Client: The target is the probable septum site-determining protein MinC from Oceanospirillaceae, though what I have may be only one domain of it. I also have a starting minibinder of 86 residues.
Target sequence: MKSAAIVMKTGLVPLTTISLRTSSAETLNQELEQRRKEAPALFAGLPCLLDLDGLDPQEARLESLVGLLRQNGLAPVGVRNLHESWQSQCRDLQLADFGQASSRDADTDNTPPPRSVRVYQGNVRSGQQVFWDGDLIIHGMVSAGAEVLAGGDIQIMGALRGRALAGIKGDLQAIVSCLQFDAELVAIAGQYQLFDGQHECKGQAVVIQLQDDQLTLNGDA
Starting binder: SDEERFRANGRDVTLRIRRREPDRYDVRVRIRRGDRRRTVEVRFEPDRDRPGRGSFPILADDPSDDSSLGDHEMFTVIADVIRRLQ

In silico complex, binder last:
């Protein structure tokens, strides 16, 4: 049997997707230069996809955007959400069109996510950690030195004396609640607050959420 | 030389903390299980004016084939780093 000169196999190759949130060459270059200085290894020929959703093709040429990325050491191999008026430029740049991908993360914030709730029965003791990728209900207390972590909301049907980190994958709408507040640390998404035990809400039932990029505690007055 | 290595939940974790400013720290967390790895770079920005508050934006997240690999370990480390930066 003759061996084939070409063998085709389908596999999975992870690629970084870069979403451009502005067409301003000045802004993009400034941010790319800053990120390159902070993490130069990432910008040494990184193969990537460009997500063009939300850009106005009348404000920039695709060639210019791609040029800025290449100047900073990135290697664009394709695009997503390509606007029709850029199709000829995309062909000329020899970029693959990966088709439309919904930017539904922002647009679907009003759509309820699939419910994925874990109920933990009992106390979370010092040195223990409870993690769940969705919403987490603690039917008990969270002791000092204990941690509870969730991708979504955390509801503690008892005292919070330890640490609670909600919305850890970036859900800015996540909430932490407890019946008796005495936490060491609360974080929601990328914002955190440490407590020294003297907070005005100590001992109260509280709901904690982000307002204006800051943690806000609402007690039961 | 400025890296810490430890095991957590059966995975190898490498942690590097570099202070850039009095109120800015660059943290790299690398999680490995067998041939799979995940690298996350986080910038911790304690609030200059409000001690005990701050932010930790994620600068880069290079996940493995399994996008949930090491979520638990990563955020446990983030909580630990917050305590260290007191």
């Amino acid at each position: 049997m003759k061996s084939a000169a070409i063998v085709m196999k389908t596999g999975l190759v992870p690629l970084t997707t870069i979403s451009l949130r502005t067409s301003s060459a000045e802004t993009l270059n400034q941010e790319l230069e800053q990120r390159r200085k902070e993490a130069p290894a990432l910008f040494a020929g990184l193969p990537c996809l460009l997500d063009l959703d939300g850009l106005d093709p009348q404000e920039a040429r695709l060639e210019s955007l791609v040029g800025l990325l290449r100047q900073n050491g990135l290697a664009p191999v394709g695009v997503r959400n390509l606007h029709e008026s850029w199709q000829s430029q995309c062909r000329d740049l020899q970029l693959a069109d990966f088709g439309q991908a919904s930017s539904r993360d922002a647009d679907t914030d009003n759509t309820p996510p699939p419910r994925s709730v874990r109920v933990y029965q009992g106390n979370v003791r010092s040195g223990q950690q409870v993690f769940w990728d969705g919403d987490l209900i603690i039917h008990g207390m969270v002791s000092a030195g204990a941690e509870v972590l969730a991708g979504g909301d955390i509801q503690i049907m008892g005292a919070l004396r330890g640490r609670a980190l909600a919305g850890i994958k970036g859900d800015l709408q996540a909430i932490v609640s407890c019946l008796q507040f005495d936490a060491e640390l609360v974080a929601i998404a990328g914002q955190y607050q440490l407590f020294d035990g003297q907070h005005e809400c100590k001992g109260q039932a509280v709901v904690i959420q982000l307002q204006d990029d800051q943690l806000t505690l609402n007690g039961d007055a | 030389s400025d890296e810490e290595r430890f095991r957590a939940n059966g995975r190898d974790v490498t942690l590097r903390i570099r202070r850039r400013e009095p109120d800015r720290y660059d943290v790299r967390v690398r999680i490995r299980r067998g041939d799979r790895r995940r690298t996350v770079e986080v910038r911790f920005e304690p609030d200059r004016d409000r001690p005990g508050r701050g932010s930790f934006p994620i600068l880069a997240d290079d996940p493995s084939d399994d996008s949930s690999l090491g979520d638990h370990e990563m955020f446990t480390v983030i909580a630990d780093v917050i305590r260290r930066l007191q």
What is this protein, and what does the site look like?

Consultant: MinC helps bacteria place their division septum correctly. The site is a patch of neighbouring strands and loops. Its greasy part includes the target's F131, L149, L165, L185 and L194, with I168 in a loop. Around these sit charged residues (E147, R163, K169) and polar ones (Q129, Q191, Q193, Q214).

Client: How does the starting binder sit on it?

Consultant: Two stretches do most of the work. Binder residues 50 to 56 run along the target's 190-194 segment: G52 and G54 pair backbone to backbone with L194 and Y192, R53 reaches Q193, and F56 covers A187 to Y192. The binder's helix then lies across the strands, with H72 on F131, F75 on I168, T76 on Q129, A79 on L165 and I82 on L185, Y192 and L194. R83 forms a salt bridge with E147. All of this is computed: the structures are models, and every verdict on binding comes from a prediction, not a measurement.

Client: I only have budget for variants that improve binding. Does F75->L qualify?

Consultant: It doesn't; predicted binding goes down. In the helix, L75 still touches the target's I168, as F75 does, but the pose shifts and the binder's R83 loses its salt bridge with E147. A likely reason is that leucine is smaller and has no aromatic ring, so it fills this spot less well. The starting design remains the incumbent.

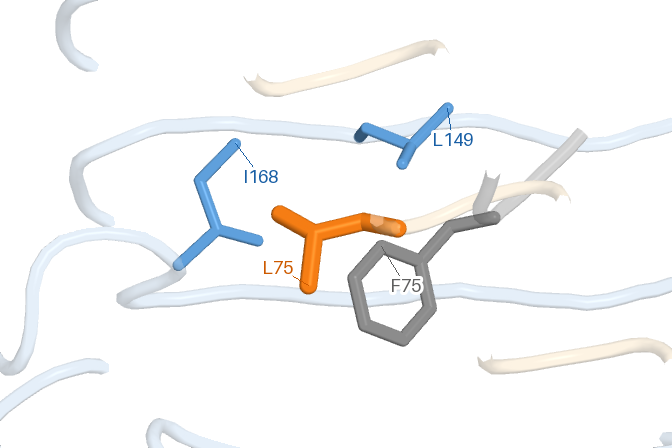
F75->L in close-up, with the old side chain in gray, the new one in orange and the target's L149 and I168 in blue. Only one of the repeated predictions is pictured each time, with dashes for its possible hydrogen bonds; the discussion ignores those that don't recur across predictions.

Client: For the H72->P variant, which way does binding to the target move?

Consultant: No directional change is predicted. H72 rests on the target's F131 from the helix, and P72 does the same. Nearby, the binder's T76 gains an H-bond to E147 but loses its packing on Q129, and D71 no longer packs against K169. Those gains and losses may roughly cancel. The incumbent stays.

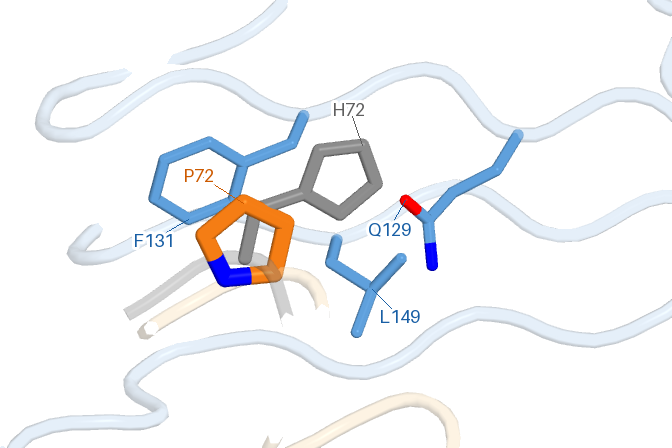
H72->P in close-up, with the target's Q129, F131 and L149.

Client: Would N9->R likely compromise the binder's hold on the target?

Consultant: Unlikely; the hold is predicted to tighten. N9, in a loop, has no steady contact with the target. R9 makes an H-bond to the backbone of the target's G145, although it also sits near R163, which carries the same charge. The pose shifts as well: the binder's R11 now H-bonds to Q129 and T76 to E147, while F56 lets go of A189 and D71 stops packing on K169. My inference is that a long, polar side chain can reach a partner here that asparagine doesn't. R9 is carried forward, so the incumbent is now the start plus N9->R.

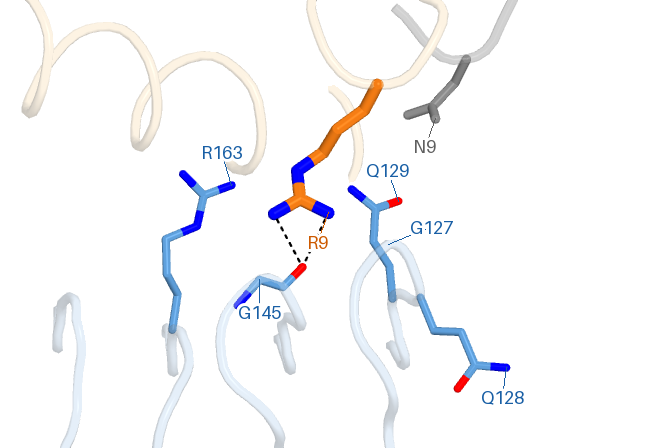
N9->R in close-up, with the old binder laid onto the new pose and the target's G127, Q128, Q129, G145 and R163.

Client: Does the G54->S/T76->Q variant show enhanced affinity over that incumbent?

Consultant: No, the predicted affinity is greatly diminished. In the incumbent, G54 pairs through its backbone with the target's Y192, and T76 H-bonds to Q129 and E147. For the variant, the model settles on no reliable pose, so there are no new contacts to read. Both mutations add bulk, which may be the trouble, but the pair can't say which one matters. Neither is kept.

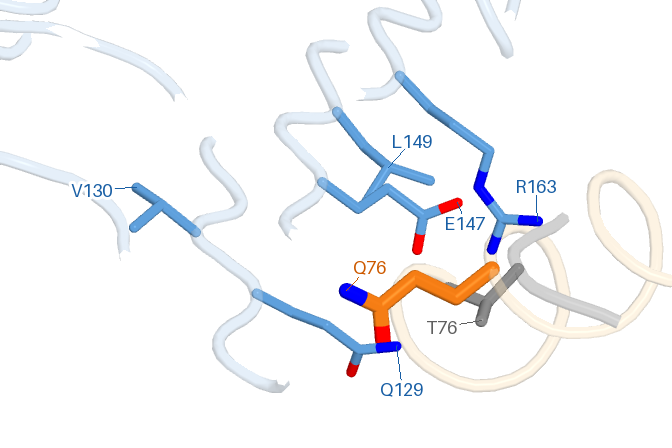
T76->Q in close-up, with the variant laid onto the earlier design's pose and the target's Q129, V130, E147, L149 and R163.

Client: If we swap in G54->M/I82->M, does the binder hold onto the target any differently?

Consultant: Yes, it is predicted to lose hold badly. G54 is again the residue paired with the target's Y192, and I82 is the helix residue buried against L185, Y192 and L194. Once more the placement can't be trusted, so the new contacts are unknown. Methionine is far larger than glycine, and it is more flexible than isoleucine; either change could hurt, and the blame can't be divided. The incumbent is unchanged.

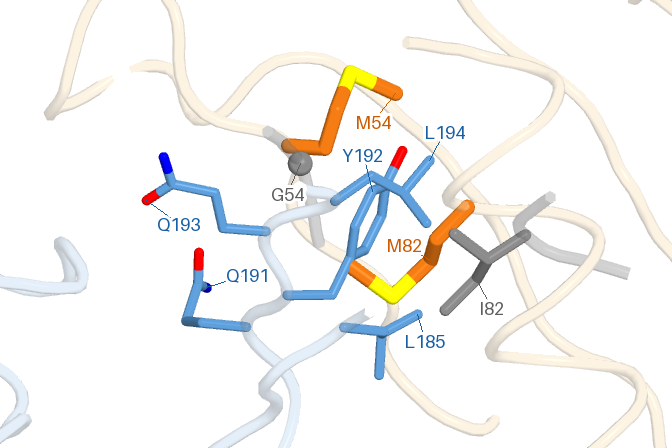
G54->M and I82->M in close-up, with the variant laid onto the earlier design's pose and the target's L185, Q191, Y192, Q193 and L194.

Client: Does R50->D/H72->L earn a place in the budget?

Consultant: It doesn't; binding is predicted to go down. R50, in a loop, H-bonds to the target's Q214, and D50 has no steady contact. L72 packs on Q129 as well as F131, so that side gains a little. The binder's D71 also gains a salt bridge with K169, but R9 loses G145, R11 loses Q129, and D80 comes close to the like-charged E147. The shorter, oppositely charged D50 may be part of the problem, though the two mutations aren't separated. Neither goes forward.

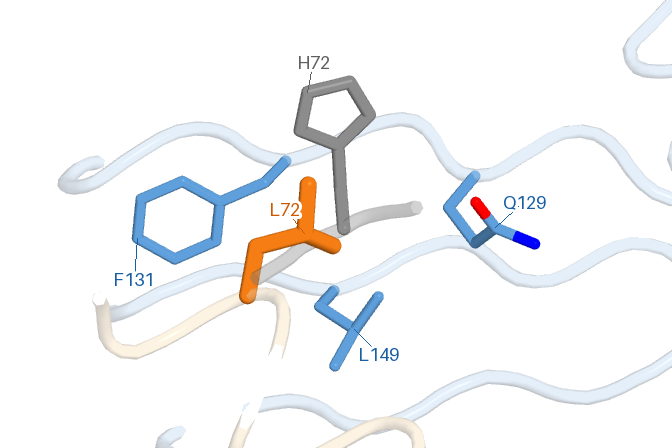
H72->L in close-up, with the target's Q129, F131 and L149.

Client: For the D66->E/T76->S variant, indicate the direction of any change in binding.

Consultant: Upward: binding is predicted to improve. Residue 66, in a loop, has no steady contact before or after. S76 keeps both of T76's H-bonds, to the target's Q129 and E147, but no longer packs on E147. The binder's R9 now packs there and forms a salt bridge with E147, while R11 loses Q129 and Q86 loses an H-bond to Y192. The new pairing of opposite charges plausibly helps, but the credit can't be split between the mutations. Both are kept, so the incumbent now carries N9->R, D66->E and T76->S.

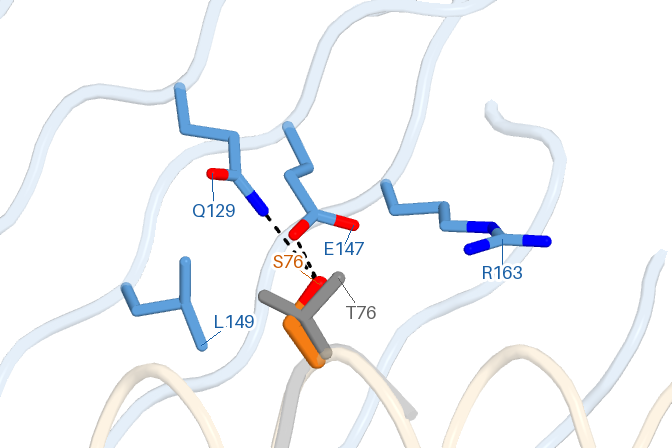
T76->S in close-up, with the target's Q129, E147, L149 and R163.

Client: Would H72->P/F75->H likely compromise the hold?

Consultant: Yes, and severely, according to the prediction. Oddly, the direct contacts survive: P72 still packs on the target's F131 and H75 on I168. The only listed loss is the binder's F56 letting go of Q191, which hardly explains so large a drop. Since H72->P alone is neutral on the starting design, suspicion falls on F75->H. Histidine is more polar than phenylalanine and probably suits a greasy isoleucine less. The incumbent stands.

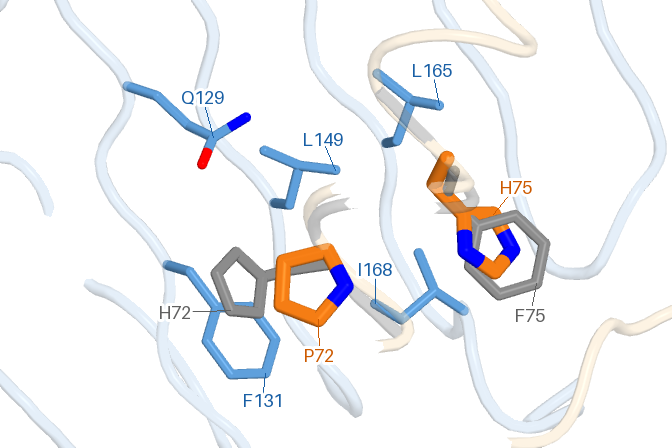
H72->P and F75->H in close-up, with the target's Q129, F131, L149, L165 and I168.

Client: Does P46->F show enhanced affinity over the incumbent?

Consultant: No, the two are predicted to be comparable. P46, on a strand, only grazes the target's Y192, whereas F46 packs against it properly. The binder's Q86 also regains its H-bond to Y192, but F56 drops its contact with Q191. More aromatic surface here doesn't translate into a predicted gain, perhaps because of that trade. P46 stays.

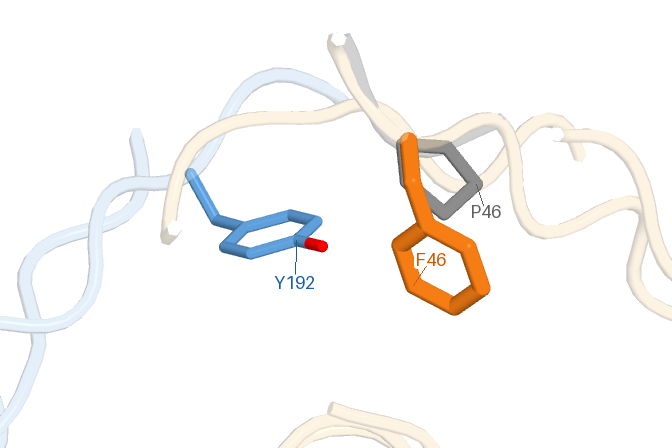
P46->F in close-up, with the old binder laid onto the new pose and the target's Y192.

Client: If we swap in E21->A/H72->P, is the grip any different?

Consultant: Not really; the prediction has it about the same. E21 is on a strand with no steady contact with the target, and neither has A21. P72 keeps its packing on F131 and adds an H-bond from its own backbone to Q129, while the binder's S76 loses its H-bond to that same Q129. One bond seems to replace the other. Nothing is carried forward.

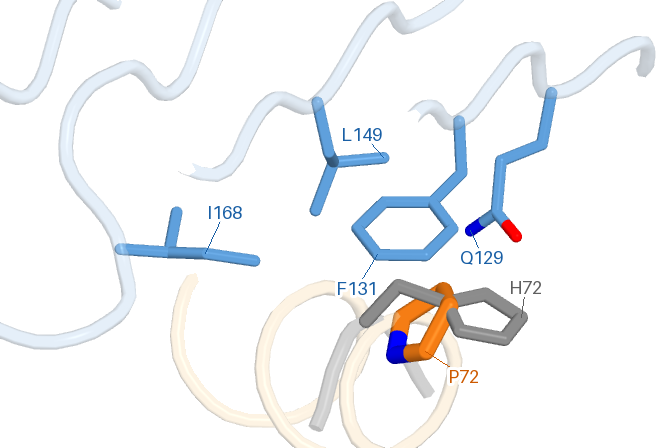
H72->P in close-up, with the target's Q129, F131, L149 and I168.

Client: I'm still paying only for improvements. Does A79->E qualify?

Consultant: It doesn't; predicted binding falls sharply. A79 is a small helix residue against the target's R163 and L165. E79 keeps those contacts, adds L185 and forms a salt bridge with R163, which looks good by itself. But it also lies near E147, which has the same charge, and the pose shifts. The binder's R9 loses G145 and its packing on E147, and D80 loses its own salt bridge with R163. The likely reading is that a large charged side chain disturbs a spot that suits a small one. A79 stays.

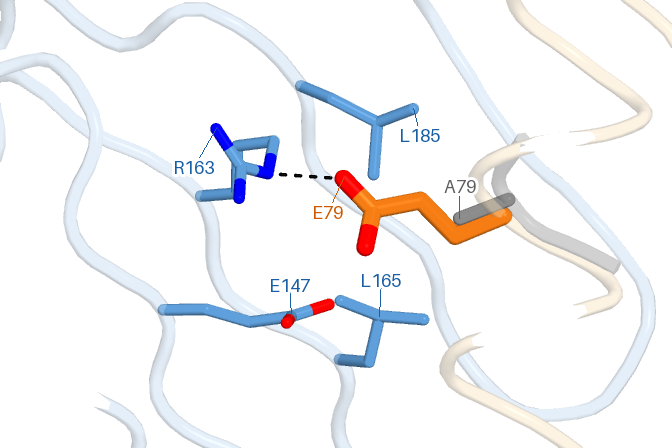
A79->E in close-up, with the old binder laid onto the new pose and the target's E147, R163, L165 and L185.

Client: And F56->E/I82->L: which direction?

Consultant: Steeply downward, by the prediction. F56 covers the target's A187, G190, Q191 and Y192 and pairs with G190 through its backbone; I82 packs on L185, Y192 and L194. The variant gives no dependable pose, so the replacements' contacts can't be described. Trading a large aromatic ring for a negative charge is the more drastic change and a reasonable suspect, but the pair doesn't prove it. The incumbent holds its place.

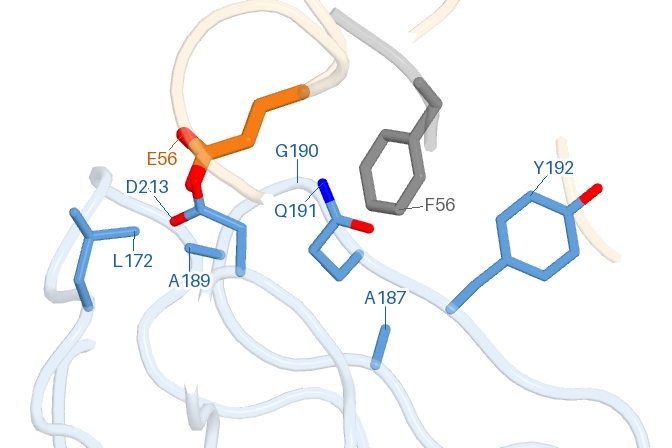
F56->E in close-up, with the variant laid onto the earlier design's pose and the target's L172, A187, A189, G190, Q191, Y192 and D213.

Client: Would R50->K/R83->Y weaken the hold?

Consultant: Unlikely; the hold is predicted to stay the same. K50 keeps the H-bond to the target's Q214, which fits its being long and positively charged like arginine. R83, at the end of the helix, only skims R163 in the incumbent. Y83 packs on R163, L185 and L194 and H-bonds to the backbone of E184. The contacts don't explain why these additions bring no predicted benefit. Neither mutation is adopted.

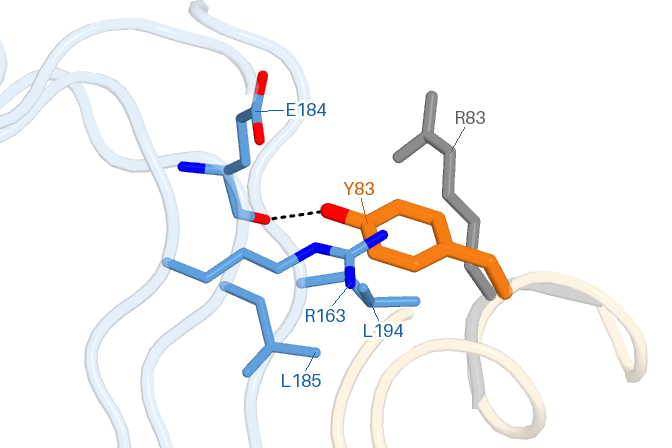
R83->Y in close-up, with the old binder laid onto the new pose and the target's R163, E184, L185 and L194.

Client: Is R53->K/F56->Q any stronger than the incumbent?

Consultant: No, it is predicted to be much weaker. R53 H-bonds to the target's Q193 and to the backbone of L215, and F56 provides the broad aromatic cover over A187 to Y192. With both changed, the model can't place the binder reliably. Glutamine is polar and has no ring, so it probably covers that surface poorly, but the part played by K53 remains unknown. Both original residues stay.

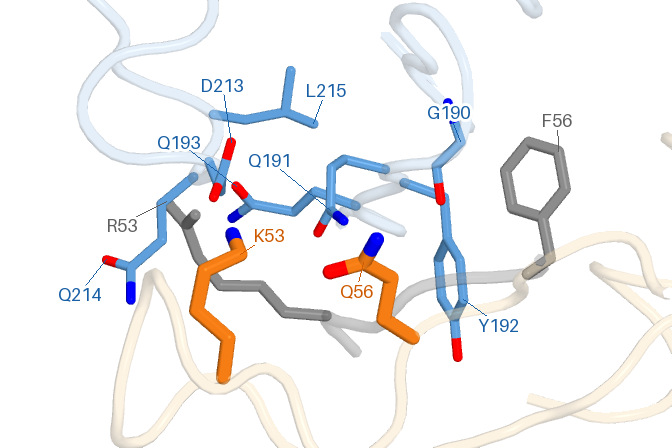
R53->K and F56->Q in close-up, with the variant laid onto the earlier design's pose and the target's G190, Q191, Y192, Q193, D213, Q214 and L215.

Client: If H72->P goes in by itself on the current incumbent, does the binder hold on any differently?

Consultant: Not noticeably; the prediction is level. P72 packs on the target's F131 and makes the backbone H-bond to Q129, while S76 gives up its own bond to Q129. These are the same changes seen when E21->A comes along, so that mutation adds nothing visible. H72 stays.

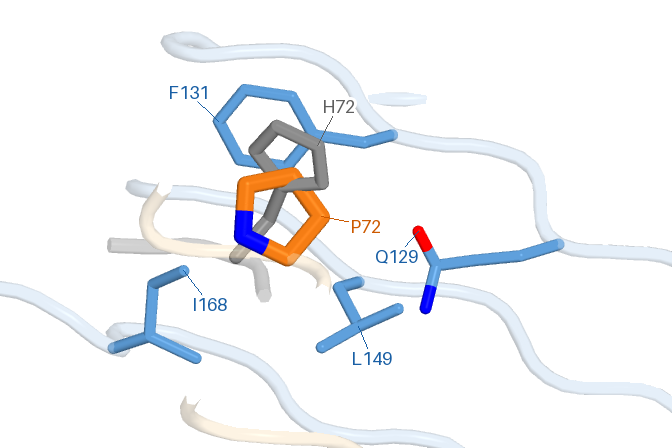
H72->P in close-up, with the target's Q129, F131, L149 and I168.

Client: Does E45->V qualify as an improvement?

Consultant: It doesn't; predicted binding is flat. E45 is on a strand with no steady contact with the target, and V45 has none either. With nothing at the interface changing, a level result is unsurprising. E45 stays.

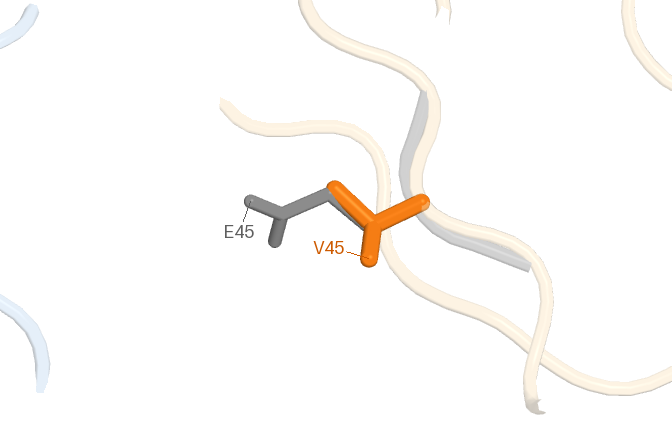
E45->V in close-up, with the old binder laid onto the new pose and no target residue close enough to be drawn.

Client: So which design comes out on top?

Consultant: The incumbent with N9->R, D66->E and T76->S, which is predicted to bind far better than the start.
Final binder: SDEERFRARGRDVTLRIRRREPDRYDVRVRIRRGDRRRTVEVRFEPDRDRPGRGSFPILADDPSDESSLGDHEMFSVIADVIRRLQ

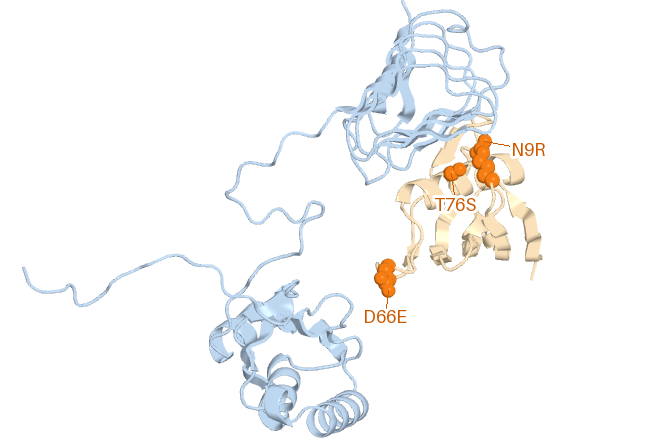
The whole final complex, with the target in pale blue, the binder in pale orange and the side chains that differ from the start as orange spheres.

Client: What does this target want from a binder, then?

Consultant: The predictions favor a snug strand edge plus a mostly greasy helix face. Along the target's 190-194 segment, keep glycine at 54 and a large aromatic at 56: serine and methionine at 54, and glutamate and glutamine at 56, all appear in variants that collapse, though always with a second mutation. Keep R53 too, with the same doubt about lysine. At 50, a long positive side chain can reach Q214; aspartate loses that contact in a variant that weakens.

On the helix, F75 is the clearest anchor, because leucine alone weakens binding and histidine appears in a much worse pair. Position 79 wants something small, and glutamate alone is very costly. I82 is best left alone, since methionine and leucine both occur in failed pairs. Position 76 suits a small hydroxyl side chain that can reach Q129 and E147. Position 72 is forgiving: proline is neutral there every time it is tried alone.

Near E147 and the backbone of G145, an arginine at 9 pays off. Avoid placing negative charge beside E147, and don't count on extra contacts alone: F46 and the K50/Y83 pair keep or add contacts without any predicted gain.